# Mutating a minibinder against a DinB family protein

The target was a DinB family protein from Bacillaceae, possibly a single domain of it. Its binding site was mostly helical, with one stretch running from R52 to Q64 and another from Q96 to A111. Here the nonpolar L55, L59, L60, F103 and F108 lay among the acidic E56, E100 and E110.

Target sequence: MRTKDEILVQYASIDNILQSLLNLNDQIWFIPIQLDKWSTSEIVAHILFWDRFILERLLLLQSQKCLTKANINVDAFNRKSANYAKSGVVKDELIQQFKEARFNLIHFLEAFSEEDFSKIYMIQDKNQSLQDYMNAMVDHDNFHFNQITTFLIEKGHY

Starting minibinder, 91 residues: MRRRRASSEEAREAYRDLFEVATEIIASAARRGIADEEEIEREFSVENLERRYRERFGEERAEPDFSYFSRSQLRSLLDTAARAYYLLLNQ

In silico complex, binder last:
């Protein structure tokens, strides 16, 4: 189980992969990483949308001093992010949106006390701490970036 | 004259204060029952965020703090805060 500081350090460790993606040609950016899988563009949009969702929930927690249950259709949410990646958004713009969302999320999480980070909330239909939830999200993040790096290595771009 | 030296701790404190203002914008909008789309856009504008920041912390403190905030970063934060407010309205 990662501590708050370990989570933040790992979440911030994206500079090398993002630089590689900025240098990637658009054709490789848009092709699926594997048959019937997302492209790199769709994976980046997916992570972006979930980072934004987390921050939305944290902003509500801080502004309302409580966290209400989120009613979210995960499949529809994931389709929306994948469709955004295919909507004509330019690669460099999508990467910039991701950088800004991740920066805001990291700095907002830094503001939580260790006590508040360990408190139990209703998150994603489960009673858990931000520490528990963010540990799962770092694992999710690592899984997706490993998908990207494996693909880029295969294509000779990493 | 040397610009105020940026440090990771000083930048982190400025961002903490910025996020406090952003959460107050959401709380203020909720207390006032703001629901009109144009009114929400004004409430979650960079101009309003800057105004509230200066009111809360004073101009002498705010001026160097804003050297840490790019306009695109402020826009990103406010877009997310506005989306959070729309989620609140739909409950």
């Amino acid at each position: 189980m990662r501590t708050k500081d370990e989570i933040l350090v790992q979440y911030a460790s994206i500079d090398n992969i993002l630089q590689s993606l900025l240098n990637l040609n658009d054709q490789i950016w848009f092709i699926p990483i594997q048959l019937d899988k997302w492209s790199t563009s769709e994976i980046v949009a997916h992570i972006l949308f979930w980072d934004r969702f987390i921050l939305e929930r944290l902003l509500l927690l801080q502004s309302q001093k409580c966290l209400t249950k989120a009613n979210i259709n995960v499949d529809a949410f994931n389709r929306k992010s994948a469709n955004y990646a295919k909507s004509g958004v330019v690669k460099d713009e999508l990467i910039q949106q991701f950088k800004e969302a991740r920066f805001n999320l990291i700095h907002f999480l830094e503001a939580f006390s260790e006590e508040d980070f360990s408190k139990i909330y209703m998150i994603q239909d489960k009673n858990q701490s931000l520490q528990d939830y963010m540990n799962a999200m770092v694992d999710h993040d690592n899984f997706h970036f490993n998908q990207i790096t494996t693909f880029l290595i295969e294509k000779g771009h990493y | 004259m040397r610009r105020r030296r940026a440090s990771s701790e000083e930048a982190r404190e400025a961002y903490r204060d910025l996020f406090e203002v952003a959460t107050e914008i959401i709380a203020s909008a909720a207390r006032r029952g703001i629901a009109d789309e144009e009114e929400i856009e004004r409430e979650f504008s960079v101009e309003n965020l800057e105004r509230r920041y200066r009111e809360r912390f004073g101009e002498e403190r705010a001026e160097p703090d804003f050297s840490y905030f790019s306009r695109s970063q402020l826009r990103s934060l406010l877009d997310t805060a506005a989306r959070a407010y729309y989620l609140l309205l739909n409950q």

The binder met this site mainly through helices 1 and 5. All structures and binding outcomes below were computed, and none was measured. Mutations always refer to the binder, and each variant was built on and compared with the reference, the best design up to that point.

## 1. R2L+R16K+Q73I

R2L+R16K+Q73I was more likely to bind than the starting design, by the model, and became the reference. In helix 5, Q73 had hydrogen-bonded to the target's N104 and E100 backbone. I73 kept the packing against target E100 and F103 and bonded to N104 through its backbone, so a nonpolar side chain plausibly suited this spot beside an aromatic ring. In helix 1, K16 rested on target E110, whereas R16 had only grazed A111. Loop position 2 made no lasting contact either way. No mutation could be credited alone.

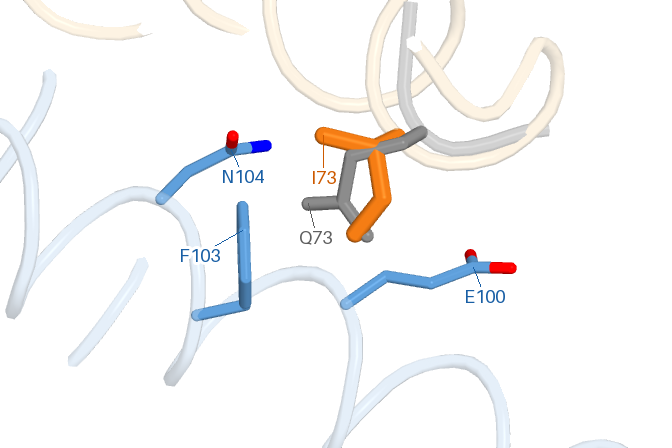
Q73I beside target E100, F103 and N104, with the old side chain gray, the new one orange and target residues blue. The close-ups each come from a single predicted structure, whose polar contacts are dashed; only those that persist from model to model count as bonds in the text.

## 2. T23N+S72I+A84E

T23N+S72I+A84E made binding far less likely in the model, which could not place the binder reliably. In the reference, T23 had packed against target Q62, S63 and F108, S72 had hydrogen-bonded to target E100, and A84 had sat against target E56 and L60. Isoleucine could not supply serine's side-chain bond, and glutamate at 84 would probably have been crowded and repelled by E56.

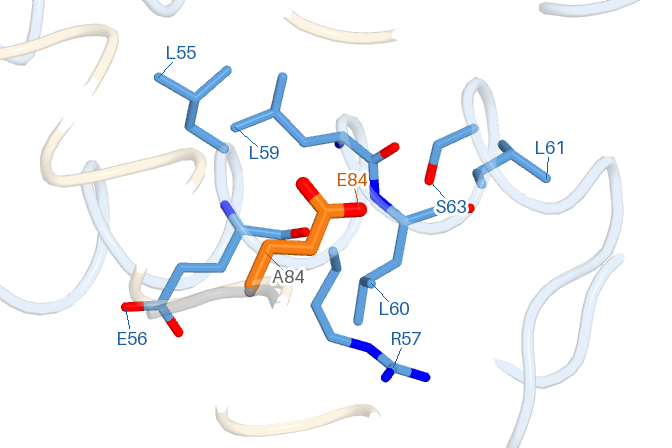
A84E laid onto the reference pose, near target E56, L59 and L60.

## 3. T23Q+L87H+Q91Y

By the model, T23Q+L87H+Q91Y was less likely to bind. Q23 gained a hydrogen bond to the target's L59 backbone but left S63, and binder I26 lost its packing on L59 and S63. The longer side chain may have unsettled helix 1. H87, in helix 5, only brushed target E56. In the terminal loop, Y91 traded a hydrogen bond to target T68 for one to the K69 backbone and packing on N71.

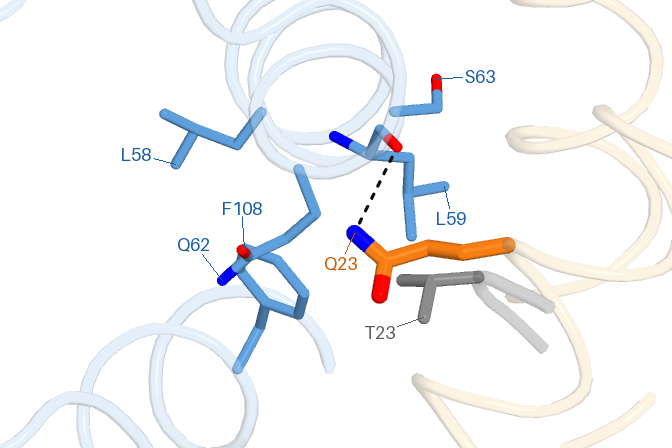
T23Q among target L59, Q62, S63 and F108.

## 4. Y15L+S76H+T80I

With Y15L+S76H+T80I, the model rated binding much less likely. In helix 1, L15 lay against target H107 instead of F103. In helix 5, H76 gained a hydrogen bond to target N104, but binder I73 lost its own. T80 had spanned target L55, E56 and L59, while I80 reached only L55. The larger side chains may have shifted helix 5 out of its seat.

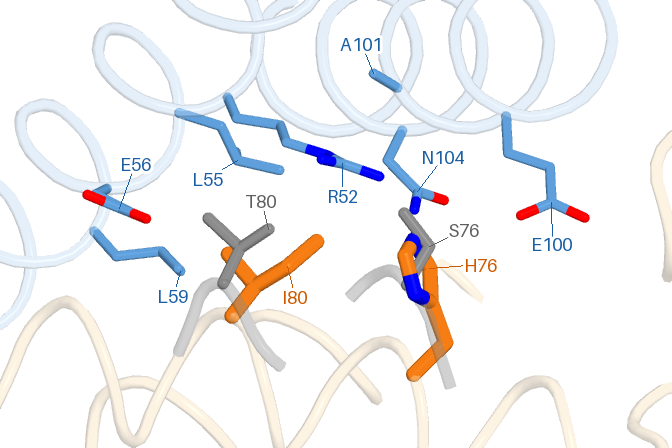
T80I and S76H with target L55, E56, L59, E100 and N104.

## 5. A27Y+I73D+L87A

A27Y+I73D+L87A came out far less likely to bind in the model. D73 still met target F103 and N104, but it put a negative charge next to E100, a likely source of repulsion. Y27 in helix 1 merely skimmed target S63, and A87 remained as loosely engaged as leucine. Binder R83 also stopped packing on target E56.

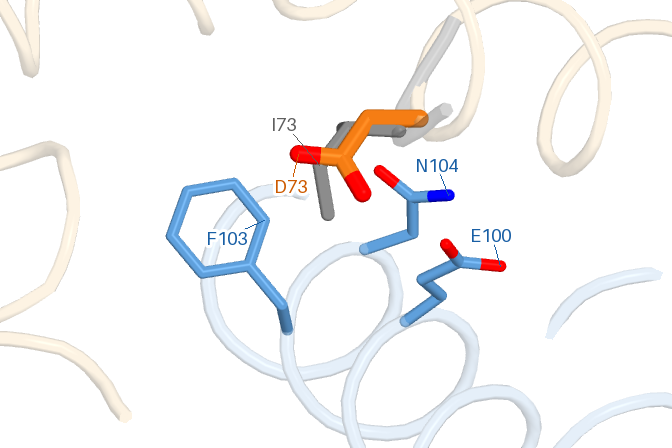
I73D next to target E100, F103 and N104.

## 6. A27N+A81Y

The modelled likelihood of binding fell sharply with A27N+A81Y. Like the alanine before it, N27 hardly reached target S63 and Q64. Y81 in helix 5 packed on target L59, but helix 1 lost contacts: binder F19 with target N104, T23 with F108, and I26 with L59. The tyrosine may have wedged helix 1 away from the surface.

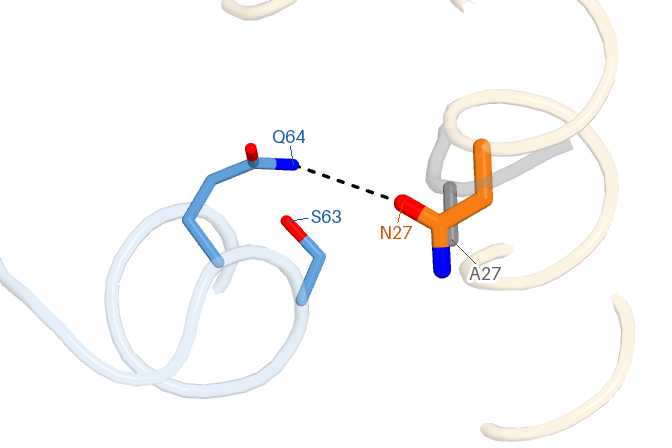
A27N near target S63 and Q64.

## 7. K16R+T23A+I73S

K16R+T23A+I73S left the binder less likely to bind, according to the model. R16 packed on target A111 instead of E110. A23 gave up target F108, although the binder backbone at 23 and 27 now hydrogen-bonded to S63. S73 retained target F103 and the backbone bond to N104 but no longer covered E100. Reduced packing from the smaller side chains was a possible cause.

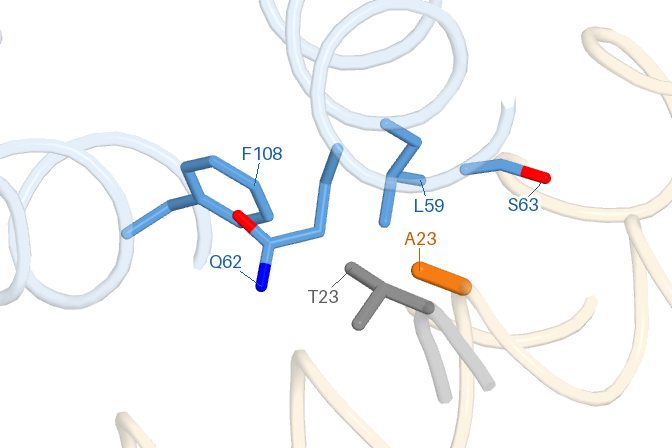
T23A facing target L59, Q62, S63 and F108.

## 8. A84Q+Q91R

For A84Q+Q91R, predicted binding was much less likely, and no dependable pose emerged. Q91 had hydrogen-bonded to target T68, and A84 had fitted against target E56 and L60. Glutamine is neutral, so together with variant 2 this suggested a shortage of room at 84, beyond any charge effect. Both variants carried other mutations, however.

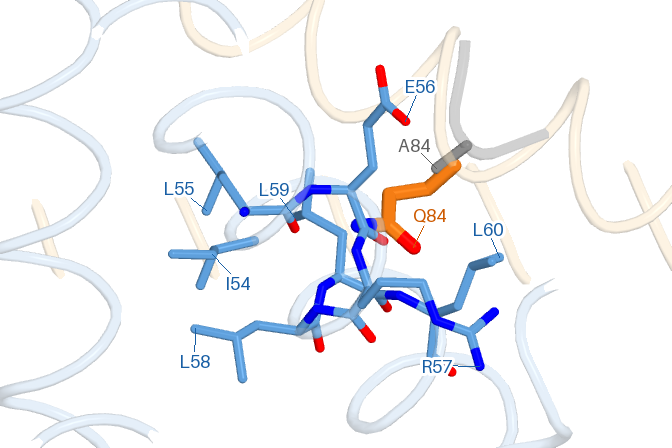
A84Q laid onto the reference pose, beside target E56, L59 and L60.

## 9. Y15H+A27L+S72P

The model judged Y15H+A27L+S72P less likely to bind. H15 touched both target F103 and H107, and L27 settled against target S63. P72 packed on target E100 but lacked serine's hydrogen-bonding hydroxyl. Binder T23 and I26 also slipped off target F108 and L59, respectively. The new contacts apparently did not make up for these losses.

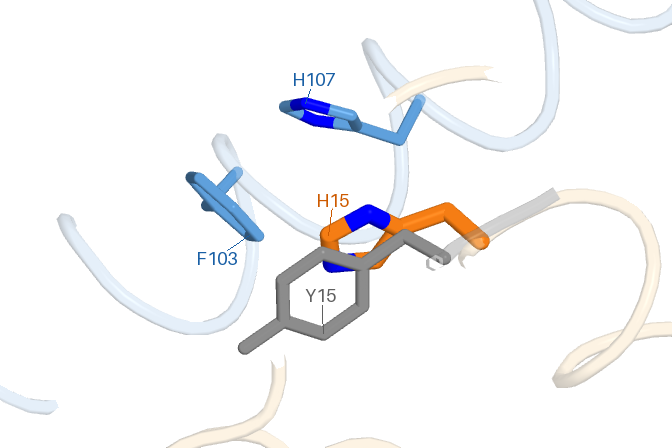
Y15H against target F103 and H107.

## 10. T23Q+L77Q+L87R

T23Q+L77Q+L87R was far less likely to bind by the model, and its placement was uncertain. Glutamine again replaced the compact T23 beside target F108. The helix 5 leucines had been marginal contacts, L77 with target L55 and N104, and L87 with target E56 and L60. Those light contacts did not explain so large a drop.

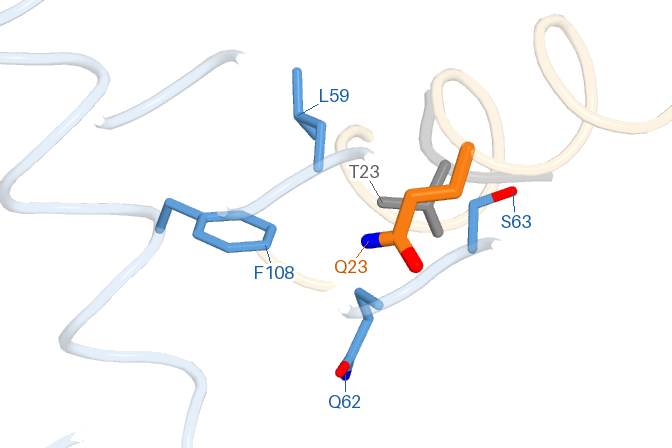
T23Q with target L59, Q62, S63 and F108.

## 11. I26F+I73N+T80Y

Binding became much less likely in the model with I26F+I73N+T80Y, which yielded no trustworthy pose. All these positions had been packed: I26 on target L59 and S63, I73 on E100 and F103, and T80 on L55, E56 and L59. Aromatic rings on both helices may have crowded target L59, while asparagine offered F103 less nonpolar surface.

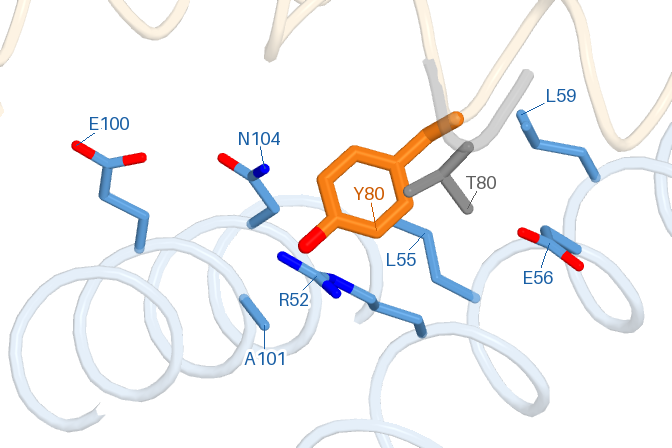
T80Y near target L55, E56 and L59.

## 12. M1E+S72D+A81D

M1E+S72D+A81D greatly lowered the modelled likelihood of binding and left the pose unresolved. Binder M1 had made no persistent contact. Aspartate at 72 would have faced target E100 with a like charge instead of a hydrogen-bond donor, and aspartate at 81 would have brought a charge near nonpolar target L59. Either could have contributed.

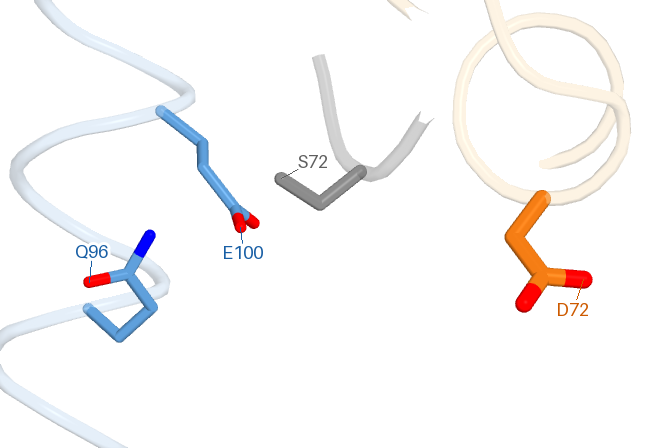
S72D laid onto the reference pose, near target Q96 and E100.

## 13. R5Y+L87K

R5Y+L87K was more likely to bind, by the model, and became the new reference. L87 had only skirted target E56 and L60, whereas K87 formed a salt bridge with E56, and binder L88 gained packing on L60. Loop residue Y5 lightly touched target F103, where R5 had held no contact. The salt bridge was the more plausible explanation, though it was not isolated. Arginine at 87 had not rescued variant 10, so a positive charge there was no guarantee.

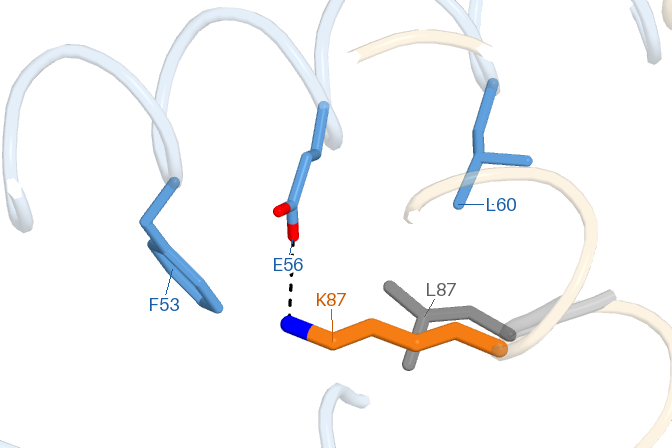
L87K beside target F53, E56 and L60.

## 14. T23A+S28D

In the model, T23A+S28D was about as likely to bind as the reference, which was kept. A23 again exchanged packing on target F108 for backbone hydrogen bonds to S63 from binder positions 23 and 27. Position 28 in helix 1 stayed clear of the target. Alanine thus seemed tolerable at 23, pointing to K16R or I73S as the problem in variant 7, although that had a different reference.

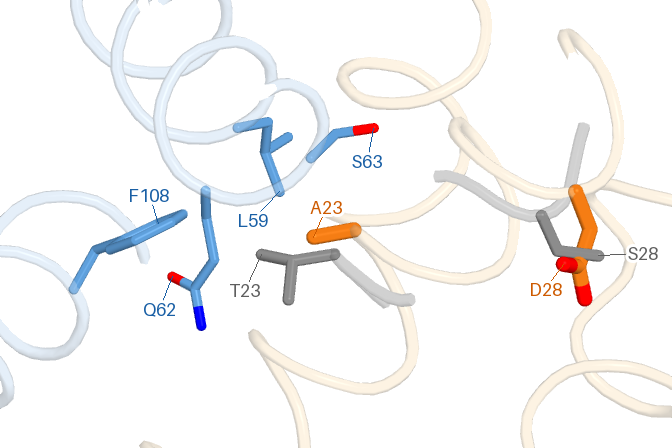
T23A and S28D, shown with target L59, Q62, S63 and F108.

## 15. M1H+R3Y+F19N

The model found M1H+R3Y+F19N far less likely to bind. In this reference, binder M1 had packed on target A12 and S13 and made a backbone hydrogen bond to D15. H1 only grazed target D15, while loop residue Y3 picked up target V9 and A12. In helix 1, F19 had covered target N104, H107 and F108, but N19 kept only F108. Losing that broad aromatic surface probably mattered, though the loop changes could have shared the blame.

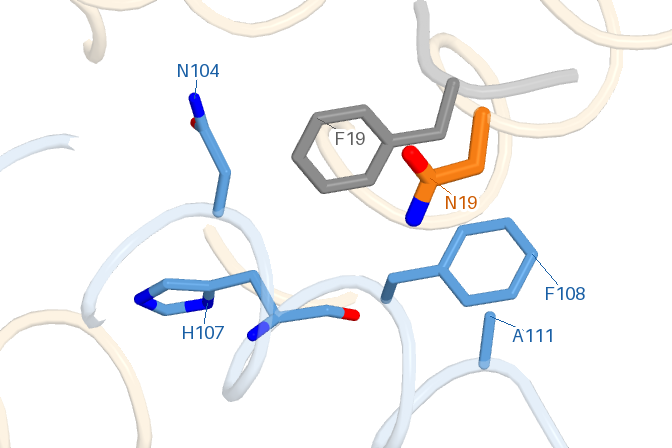
F19N with target N104, H107, F108 and A111.

## Final design

Variant 13 was the best overall, carrying R2L+R5Y+R16K+Q73I+L87K. By the model, it was far more likely to bind than the start, and its interface was predicted with confidence.

Final sequence: MLRRYASSEEAREAYKDLFEVATEIIASAARRGIADEEEIEREFSVENLERRYRERFGEERAEPDFSYFSRSILRSLLDTAARAYYKLLNQ

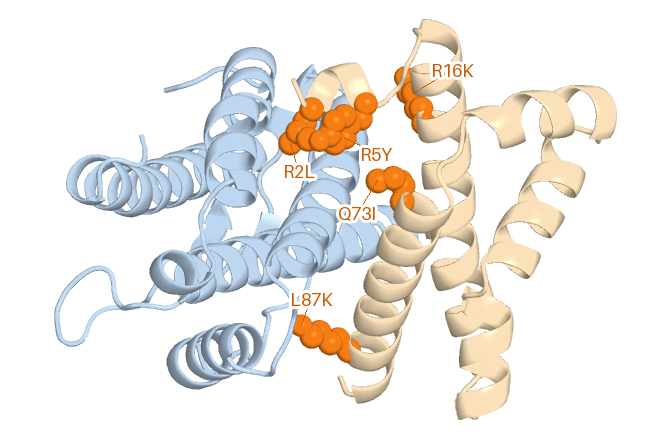
The final complex, with the target pale blue, the binder pale orange and side chains that differ from the start as orange spheres.

## What the target wants

Because mutations came in groups, these preferences remain inferences. On binder helix 1, the predictions favored aromatic Y15 against target F103 and F19 across target N104, H107 and F108. They also favored threonine or alanine at 23, and I26 against target L59 and S63. Binder R12 supplied a salt bridge to target E110.

On helix 5, they favored a hydrogen-bond donor, S72, facing target E100, and nonpolar I73 beside target F103. Compact T80, A81 and A84 suited the target surface from L55 to L60. Binder R83 and K87 paired with target E56, and L88 covered target L60 and Q64.

The predictions argued against acidic side chains near target E56 or E100, larger residues at binder positions 80, 81 and 84, amides at 23, and loss of the ring at 19. New contacts were seldom worthwhile in the model when existing packing was lost along with them.